Nanobody design against a bacterial DUF86 domain-containing protein

Target, a bacterial DUF86 domain-containing protein: MPSRDWQNRVRDVLTAIVEIREFTNGITFEQFQADRKTISAVLYNLAMIGEAVRIIPPDLEASHPEIPWNDMRGMRNIVIHEYFQVNLSIIWQTIQEDLVSLEFSLRQLLDP

Starting nanobody, numbered sequentially and not by an antibody scheme: QVQLQESGGGLVQAGGSLRLSCAASGFTHEHYLDGWYRQAPGKEREFVAWINTGGATYYADSVKGRFTISRDNAKNTVYLQMNSLKPEDTAVYYCARRPLFQGPGDRYWGQGTQVTVSS

The predicted pose of the binder on its target:
Amino acid sequence: MPSRDWQNRVRDVLTAIVEIREFTNGITFEQFQADRKTISAVLYNLAMIGEAVRIIPPDLEASHPEIPWNDMRGMRNIVIHEYFQVNLSIIWQTIQEDLVSLEFSLRQLLDP
Amino acid sequence: QVQLQESGGGLVQAGGSLRLSCAASGFTHEHYLDGWYRQAPGKEREFVAWINTGGATYYADSVKGRFTISRDNAKNTVYLQMNSLKPEDTAVYYCARRPLFQGPGDRYWGQGTQVTVSS
């Protein structure tokens, strides 16, 4: 690999996941729905996941098909669409399940 | 078109073991979150465990250390190995599958399989 840039982008994704967990730790879905600042911070970090993976090399993607690269790149569109629909249940599901799943896979990628 | 078929439920004494299977067919998405849920009489359906396409797993606190979720990609089948069973594990167990990160997709459910743990 000619550059460490992709590893830093993966670390940026992990940082966003950790931030989201920190912001939502110990709260309920009802509390989340009522906390506009936390919602905004979560949505920002979800969009940053999509931005961080834009420059991932195609060869890396091809060698790691277990990682949902396309879903991560699409995160910004999902965030914008769900926010304007006022449907936070899918964002909450993403926080509680999908980000945990993604974190395990990305940590494995950085430290096999 | 899409199907999830559970098997392996039954009656077992406390301390015993069972292995549940969930065979999936007709699904076309690249990445799924597969899981097991359970529902005891008079209670809401509750999460038990999930596994992603890459093999990462997560467990509810009440089953950690006793249950193991696994998958066989060649058979498109997800398993739940249940050890050290307790009467409070008595429930109908459902497998479920949903596309990872897909906002509009509903979780697909199997028919359920009864697990009864006698004291």
């Amino acid at each position: 690999m000619p550059s460490r840039d992709w590893q830093n982008r993966v670390r940026d994704v992990l940082t966003a996941i950790v931030e989201i967990r920190e912001f939502t730790n110990g709260i309920t879905f009802e509390q989340f729905q009522a906390d506009r600042k936390t919602i905004s911070a979560v949505l920002y970090n979800l969009a940053m996941i999509g931005e961080a993976v834009r420059i991932i090399p195609p060869d890396l993607e091809a060698s790691h098909p277990e990682i949902p690269w396309n879903d991560m790149r699409g995160m910004r569109n999902i965030v914008i669409h769900e926010y304007f629909q006022v449907n936070l249940s899918i964002i909450w599901q993403t926080i509680q399940e999908d980000l945990v799943s993604l974190e395990f896979s990305l940590r494995q990628l950085l430290d096999p | 078109q899409v199907q999830l078929q559970e098997s392996g439920g039954g009656l077992v004494q406390a301390g015993g073991s069972l292995r549940l299977s969930c065979a999936a067919s007709g699904f076309t998405h690249e990445h799924y979150l597969d899981g097991w849920y359970r529902q005891a009489p008079g209670k809401e359906r509750e999460f038990v465990a999930w596994i992603n396409t890459g093999g990462a797993t997560y467990y509810a606190d009440s089953v950690k250390g006793r249950f193991t979720i696994s998958r066989d990609n060649a058979k498109n089948t997800v398993y739940l190995q249940m050890n050290s069973l307790k009467p409070e594990d008595t429930a109908v167990y459902y497998c479920a599958r949903r596309p990872l990160f897909q906002g509009p997709g509903d979780r697909y459910w199997g028919q359920g399989t009864q697990v009864t743990v006698s004291s």

All structures and binding outcomes here are computed predictions, and none has been measured.

1. The first mutant has lysine in place of Tyr58, a CDR2 residue that only grazes target Val100. Predicted binding is about the same, and the starting design remains the parent. Lys58 makes no lasting contact with the target, which suggests that the aromatic ring adds little at this edge of the interface.

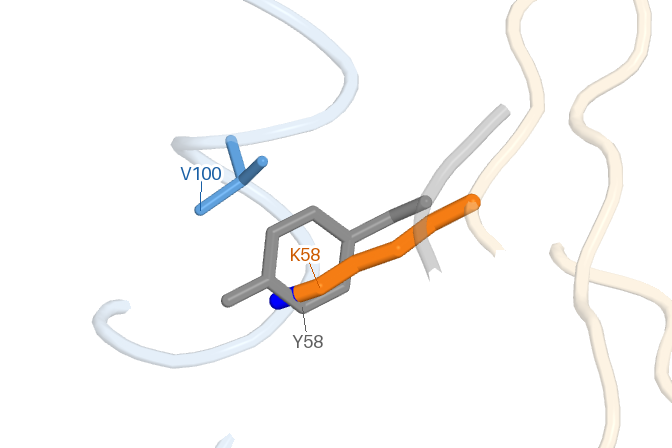
Lysine (orange) in place of binder Tyr58 (gray), with target Val100 (blue). Only one of the repeated predictions is pictured each time, with dashes for its possible hydrogen bonds; the description keeps to bonds found in a majority of the models.

2. In CDR3, methionine goes in place of Leu100 and glutamate in place of Gly105. The leucine rests against target Pro68 and Asp98, while the glycine has no stable contact. This mutant ranks higher and becomes the parent. Met100 packs only against target Asp98, Glu105 brushes target Ser89, and binder Phe101 loses its contact with target Leu102. These contacts do not explain the gain, and either mutation could be responsible.

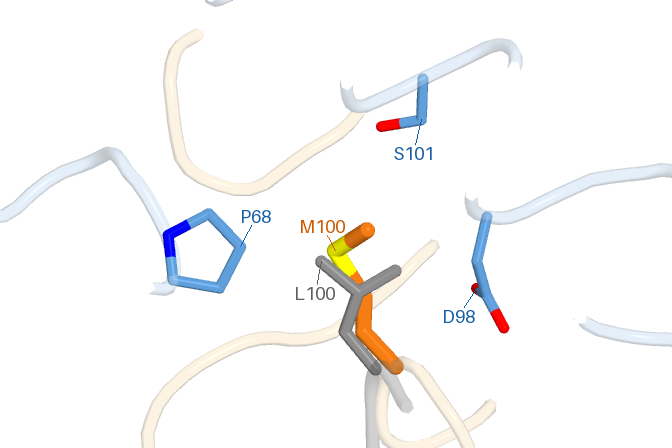
Methionine in place of binder Leu100, with target Pro68, Asp98 and Ser101.

3. Serine goes in place of Asn52, a CDR2 residue that hydrogen-bonds to target Ser101 and Ser105. Predicted binding is stronger, and the mutation is carried forward. Ser52 keeps only the bond to target Ser101, but other contacts shift: binder Trp50 trades target Phe104 for Glu97, binder Ala56 meets target Ser101, and binder Arg107 gains a hydrogen bond to target Gln93. The shorter side chain may let the nanobody settle more closely against the target helix.

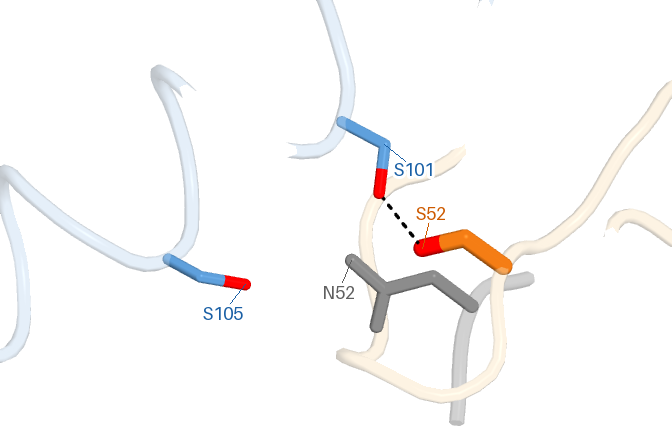
Serine in place of binder Asn52, with target Ser101 and Ser105.

4. This mutant has histidine in place of Trp50 in CDR2 and lysine in place of Phe101 in CDR3. The tryptophan lies across target Glu97, Val100 and Ser101. The phenylalanine sits among target Pro68, Asp71, Met75, Thr94 and Asp98, with its backbone hydrogen-bonded to that last residue. The mutant ranks far lower and is dropped. No reliable bound arrangement is predicted, so its contacts are unknown. Losing two large nonpolar surfaces is the likely cause, though their shares cannot be separated.

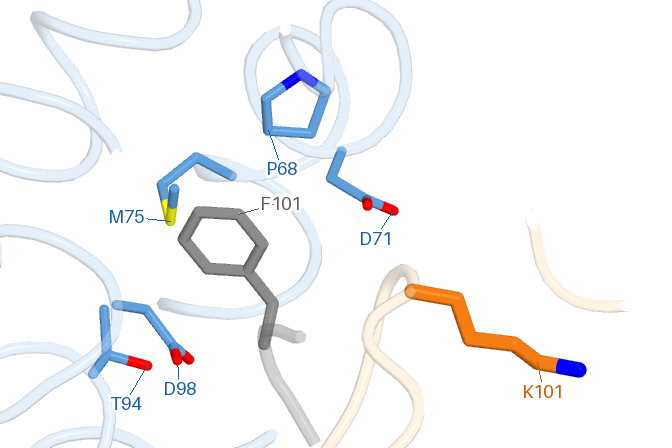
Lysine in place of binder Phe101, overlaid on the parent's pose, with target Pro68, Asp71, Met75, Thr94 and Asp98.

5. Glutamate goes in place of His29 in CDR1, and alanine in place of Gly54 in CDR2. The histidine grazes target Asp71, and the glycine is just within reach of target Glu66, Phe104 and Ser105. With stronger predicted binding, this becomes the parent. Glu29 has no persistent contact, while Ala54 keeps the glycine's light contacts and adds one with target Ser101. The methyl group may fill a little space, but the changes are too small to assign the gain to either mutation.

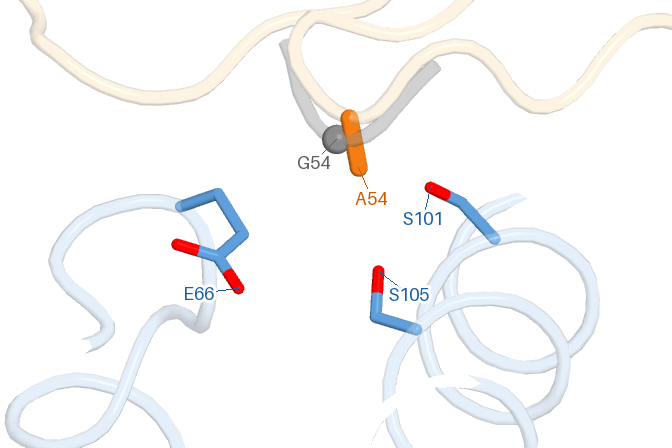
Alanine in place of binder Gly54, with target Glu66, Ser101 and Ser105.

6. Phenylalanine in place of His31 is paired with serine in place of Phe101. His31, in CDR1, hydrogen-bonds to the backbone of target Pro65 and lies along loop residues Glu66, Ile67 and Pro68. Phe101 occupies the patch around target Met75 and Thr94. Predicted binding is much weaker, and the parent stays. The mutant cannot be placed on the target with confidence. Both mutations could contribute, since phenylalanine cannot make the histidine's hydrogen bond and serine cannot fill the space of a ring.

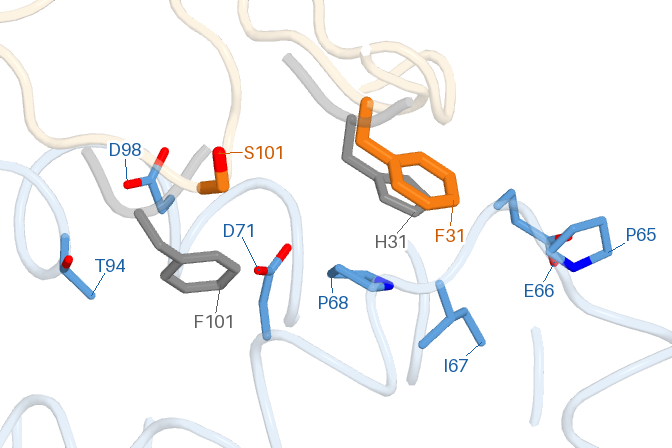
Serine in place of binder Phe101 and phenylalanine in place of His31, overlaid on the parent's pose, with target Pro65 to Pro68, Asp71, Thr94 and Asp98.

7. In CDR3, glutamate goes in place of both Met100 and Arg107. The methionine touches target Asp98, and the arginine makes a salt bridge with target Glu97 and a hydrogen bond to target Gln93. The mutant ranks far lower and is discarded. No dependable complex emerges. Charge repulsion is a plausible reason, because two new carboxylates would face an acidic stretch of helix, and a salt bridge is removed as well.

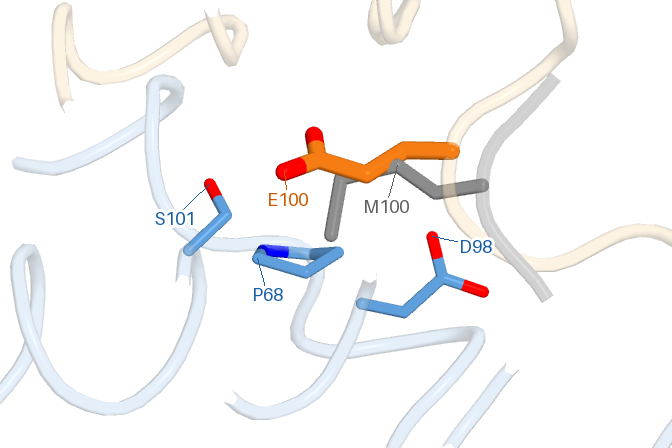
Glutamate in place of binder Met100, overlaid on the parent's pose, with target Pro68, Asp98 and Ser101.

8. This mutant carries tyrosine in place of Phe101 and valine in place of Gly103. The phenylalanine contacts target Pro68, Asp71, Met75, Thr94 and Asp98, while the glycine skims target Ile90. Predicted binding is weaker, so neither mutation is kept. Tyr101 gains hydrogen bonds to target Ser101 and the backbone of target Leu102, but leaves Met75 and Thr94. Val103 has no stable contact, and binder His31 loses its bond to target Pro65. The hydroxyl may draw the ring away from its nonpolar contacts, although the valine could also strain CDR3.

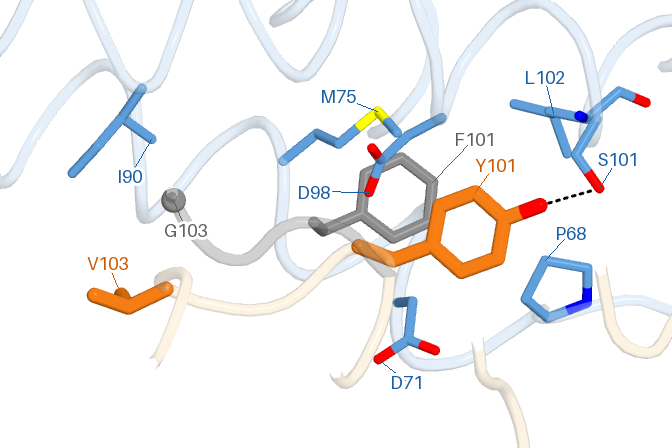
Tyrosine in place of binder Phe101 and valine in place of Gly103, with target Pro68, Asp71, Met75, Ile90, Asp98, Ser101 and Leu102.

9. Phenylalanine goes in place of Ala56 in CDR2, and arginine in place of Gln102 in CDR3. The alanine sits against target Ser101 and Phe104, and the glutamine lightly touches target Ile90, Gln93 and Asp98. The ranking hardly moves, and the parent is retained. Phe56 adds a contact with target Val100 that binder Trp50 gives up, so the two may cancel. Arg102 stays as loosely engaged as the glutamine, and binder Met100 picks up target Pro68.

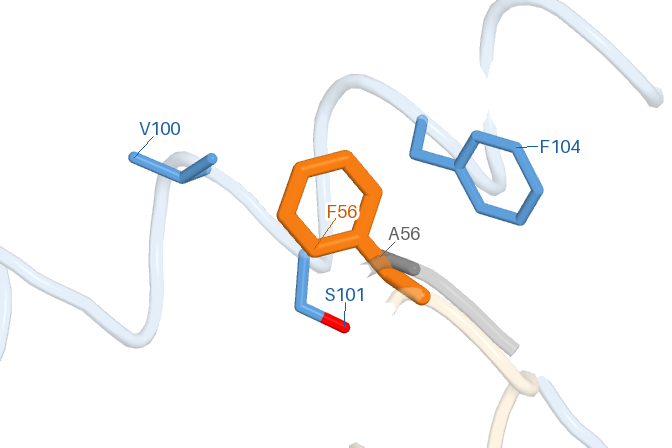
Phenylalanine in place of binder Ala56, with target Val100, Ser101 and Phe104.

10. Asparagine in place of His31 comes with leucine in place of Trp50. The histidine follows the target loop from Pro65 to Pro68, and the tryptophan covers target Glu97, Val100 and Ser101. Predicted binding is far weaker, and the parent is unchanged. Asn31 preserves the hydrogen bond to target Pro65 but loses Ile67, while Leu50 reaches only target Glu97. Reduced coverage of the helix is a likely cause, though this pair alone cannot establish it.

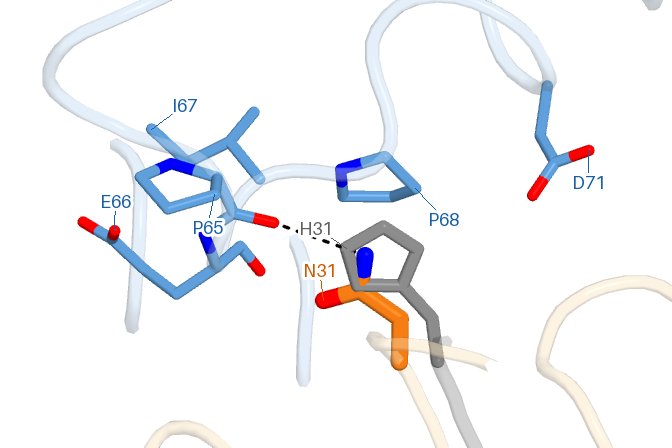
Asparagine in place of binder His31, with target Pro65, Glu66, Ile67, Pro68 and Asp71.

11. Here asparagine goes in place of Trp50, which spans target Glu97, Val100 and Ser101, and phenylalanine in place of Met100, which touches target Asp98. The mutant ranks much lower and is set aside. Asn50 only grazes target Glu97. Phe100 contacts target Pro68, Asp98 and Ser101, while its neighbour Phe101 exchanges target Pro68 for Met72. The added ring apparently cannot make up for the missing tryptophan, and it may itself crowd Phe101.

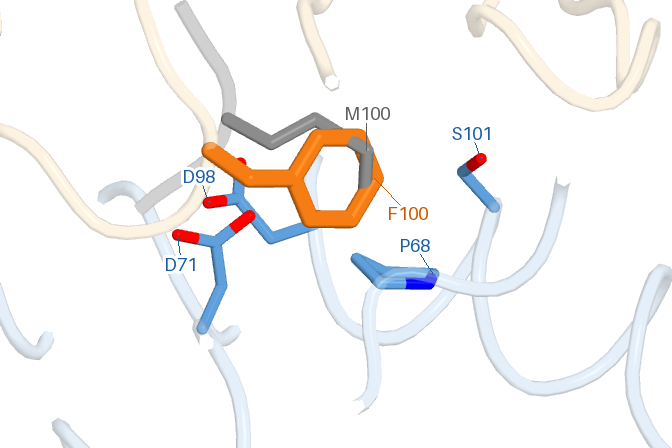
Phenylalanine in place of binder Met100, with target Pro68, Asp71, Asp98 and Ser101.

12. The sole mutation is leucine in place of Trp50, whose rings lie over target Glu97, Val100 and Ser101. Predicted binding is much weaker, so tryptophan stays. Leu50 holds target Glu97 but loses the other two, and binder Pro104 comes off target Ser89. This mutation alone is thus enough for a large drop like that of mutant 10. Being hydrophobic seems insufficient here, and the helix probably calls for the broad, flat face of an indole.

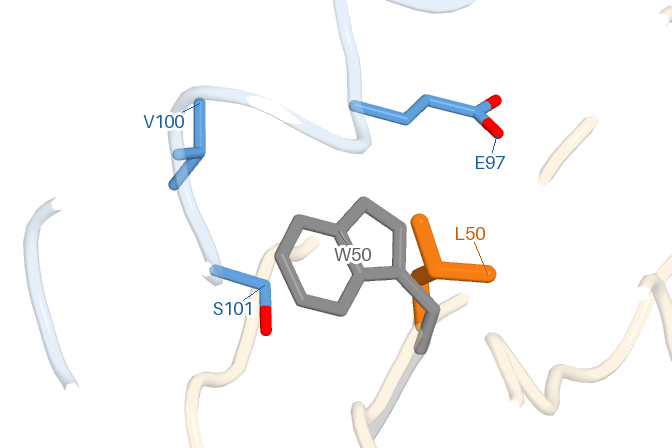
Leucine in place of binder Trp50, with target Glu97, Val100 and Ser101.

13. Threonine goes in place of Trp50 and glutamine in place of Phe101. The old residues cover the helix around target Val100 and the patch around target Met75, respectively. This mutant ranks far below the parent and is not kept. Its position on the target is too uncertain to give contacts. As in mutant 4, polar replacements probably cannot supply the packing of the two large aromatics.

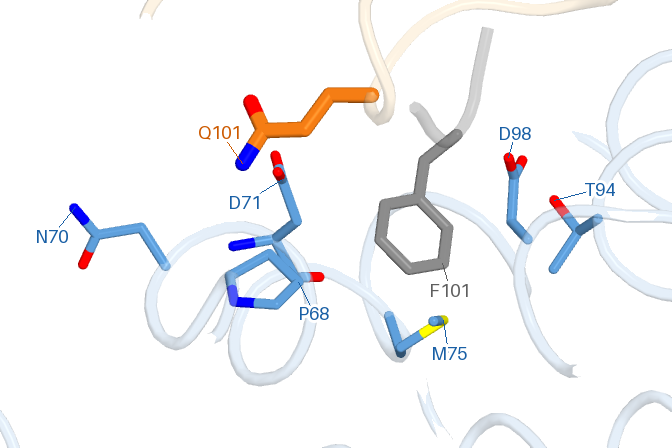
Glutamine in place of binder Phe101, overlaid on the parent's pose, with target Pro68, Asn70, Asp71, Met75, Thr94 and Asp98.

14. This mutant has phenylalanine in place of His31, which hydrogen-bonds to target Pro65 and lines the adjoining loop, and lysine in place of Trp50, which contacts target Glu97, Val100 and Ser101. Predicted binding is far weaker, and the parent stands. Phe31 keeps the loop packing without the hydrogen bond. Lys50 forms a salt bridge with target Glu97 but loses Val100 and Ser101, which binder Tyr58 and Met100 take up. A complementary charge appears to be a poor exchange for the indole, though the lost hydrogen bond may also count.

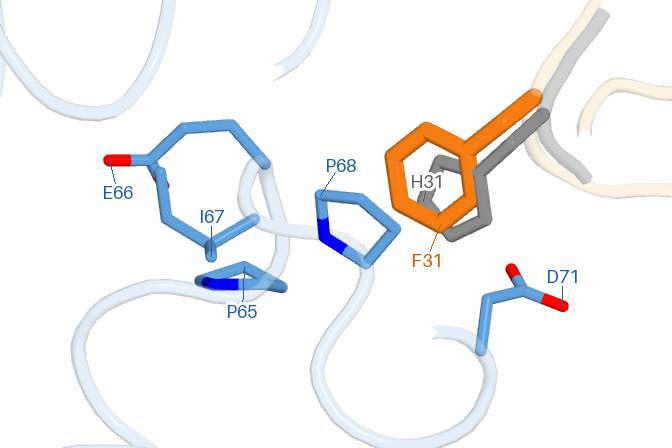
Phenylalanine in place of binder His31, with target Pro65, Glu66, Ile67, Pro68 and Asp71.

15. Threonine goes in place of Ala54, which makes glancing contact with target Glu66, Ser101, Phe104 and Ser105. The mutant ranks lower, and alanine is retained. Thr54 packs more firmly against target Ser105, which does not by itself explain the drop. A branched side chain may fit this turn of CDR2 less comfortably than a methyl group.

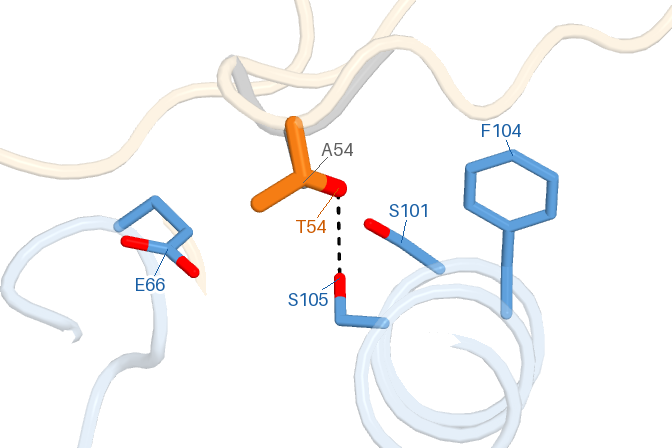
Threonine in place of binder Ala54, with target Glu66, Ser101, Phe104 and Ser105.

16. Isoleucine goes in place of Leu33 in CDR1, and serine in place of Gln102 in CDR3. The leucine leans on target Glu97, and the glutamine brushes target Ile90, Gln93 and Asp98. Predicted binding is stronger, making this the parent. Ile33 only skims target Glu97, Asp98 and Ser101. The backbones of binder Ser102 and Gly103 both hydrogen-bond to target Gln93, and binder Met100 gains target Pro68. A better-seated CDR3 is the likely reason, but neither mutation is tested alone.

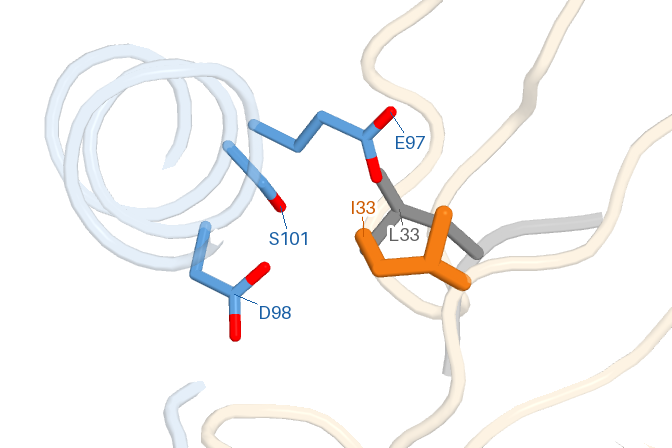
Isoleucine in place of binder Leu33, with target Glu97, Asp98 and Ser101.

17. Serine goes in place of Gly103, whose backbone hydrogen-bonds to target Gln93. Predicted binding is essentially unchanged, and the parent keeps its glycine. Ser103 packs against target Ile90, while the backbone bonds from binder positions 102 and 103 to target Gln93 disappear. The new packing may roughly offset the lost bonds.

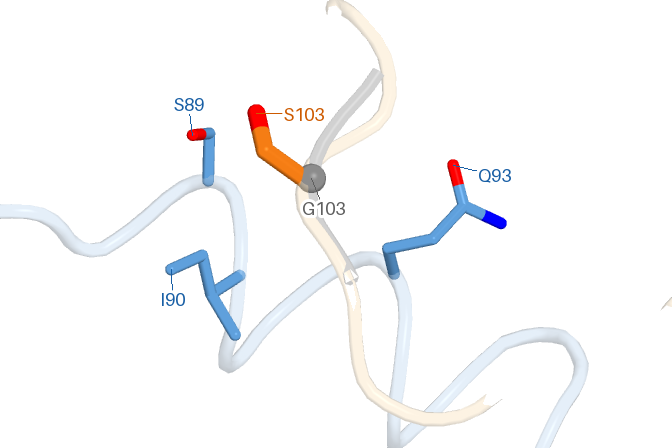
Serine in place of binder Gly103, with target Ser89, Ile90 and Gln93.

18. Asparagine in place of Trp50 is combined with histidine in place of Met100. The tryptophan meets target Glu97, Val100 and Ser101, and the methionine meets target Pro68 and Asp98. The mutant ranks far lower, and both mutations are dropped. No trustworthy bound structure is predicted. Loss of the indole is probably sufficient, given the other mutants at position 50, so the histidine's own effect is unknown.

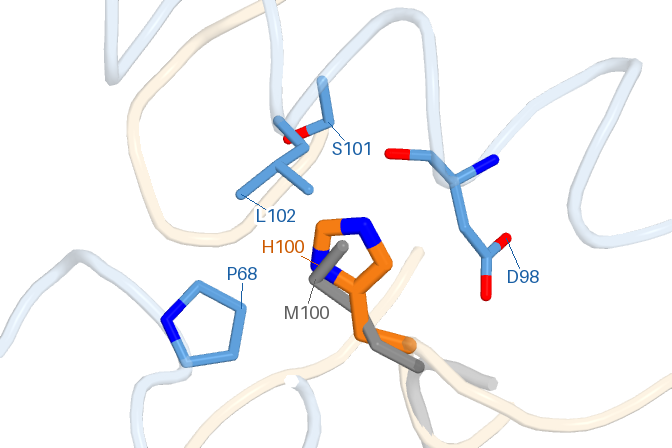
Histidine in place of binder Met100, overlaid on the parent's pose, with target Pro68, Asp98, Ser101 and Leu102.

19. Serine goes in place of His31 and methionine in place of Ala54. The histidine hydrogen-bonds to target Pro65 and packs along Glu66 to Pro68, and the alanine now rests against target Glu66. Predicted binding is weaker, and the parent is kept. Ser31 only grazes target Pro68, while Met54 reaches target Pro68, Ser101, Leu102 and Ser105. Binder Met100 and Phe101 both lose target Pro68, and binder Glu30 moves against it, close to the like charge of target Asp71. The methionine's added contacts seem not to repay the lost hydrogen bond and disturbed CDR3 packing.

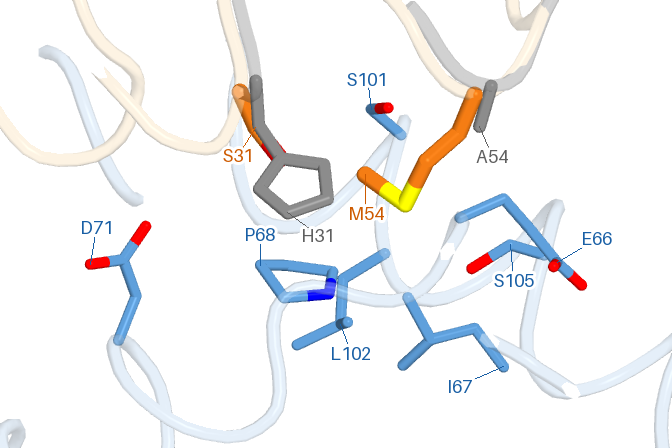
Methionine in place of binder Ala54 and serine in place of His31, with target Glu66, Ile67, Pro68, Asp71, Ser101, Leu102 and Ser105.

The best design overall is mutant 16, which ranks far higher than the starting nanobody and has a confidently predicted interface. It carries Glu29, Ile33, Ser52, Ala54, Met100, Ser102 and Glu105, accumulated through mutants 2, 3, 5 and 16.

Final sequence: QVQLQESGGGLVQAGGSLRLSCAASGFTEEHYIDGWYRQAPGKEREFVAWISTAGATYYADSVKGRFTISRDNAKNTVYLQMNSLKPEDTAVYYCARRPMFSGPEDRYWGQGTQVTVSS

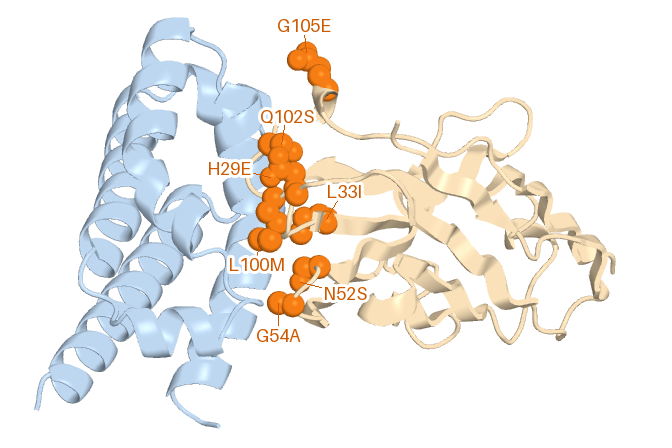
The final complex, with the target pale blue, the binder pale orange and the side chains that differ from the start as orange spheres.

Against this target, the predictions favor a binder with two aromatic anchors. Binder Trp50 covers target Glu97, Val100 and Ser101, and every mutant lacking it ranks far lower. Binder Phe101 fills the patch formed by target Pro68, Asp71, Met75, Thr94 and Asp98. Every mutant lacking it also ranks lower, even with tyrosine there, although it is never changed alone.

Around these anchors, the favored design has His31 to hydrogen-bond to the backbone of target Pro65 and pack along that loop. Binder Arg98 pairs with target Glu97 and Asp98, binder Arg107 with target Glu97, and an uncharged, flexible Met100 lies against target Pro68 and Asp98. Small side chains are favored at binder positions 52 and 54, and Ser102 and Gly103 present the CDR3 backbone to target Gln93. Binder positions 56 and 58 appear tolerant of the substitutions tried.

The predictions argue against shrinking either anchor or making it polar, and against putting acidic residues at both binder positions 100 and 107, opposite the acidic helix. They also disfavor going larger than alanine at position 54 and, on the evidence of paired mutations only, replacing His31.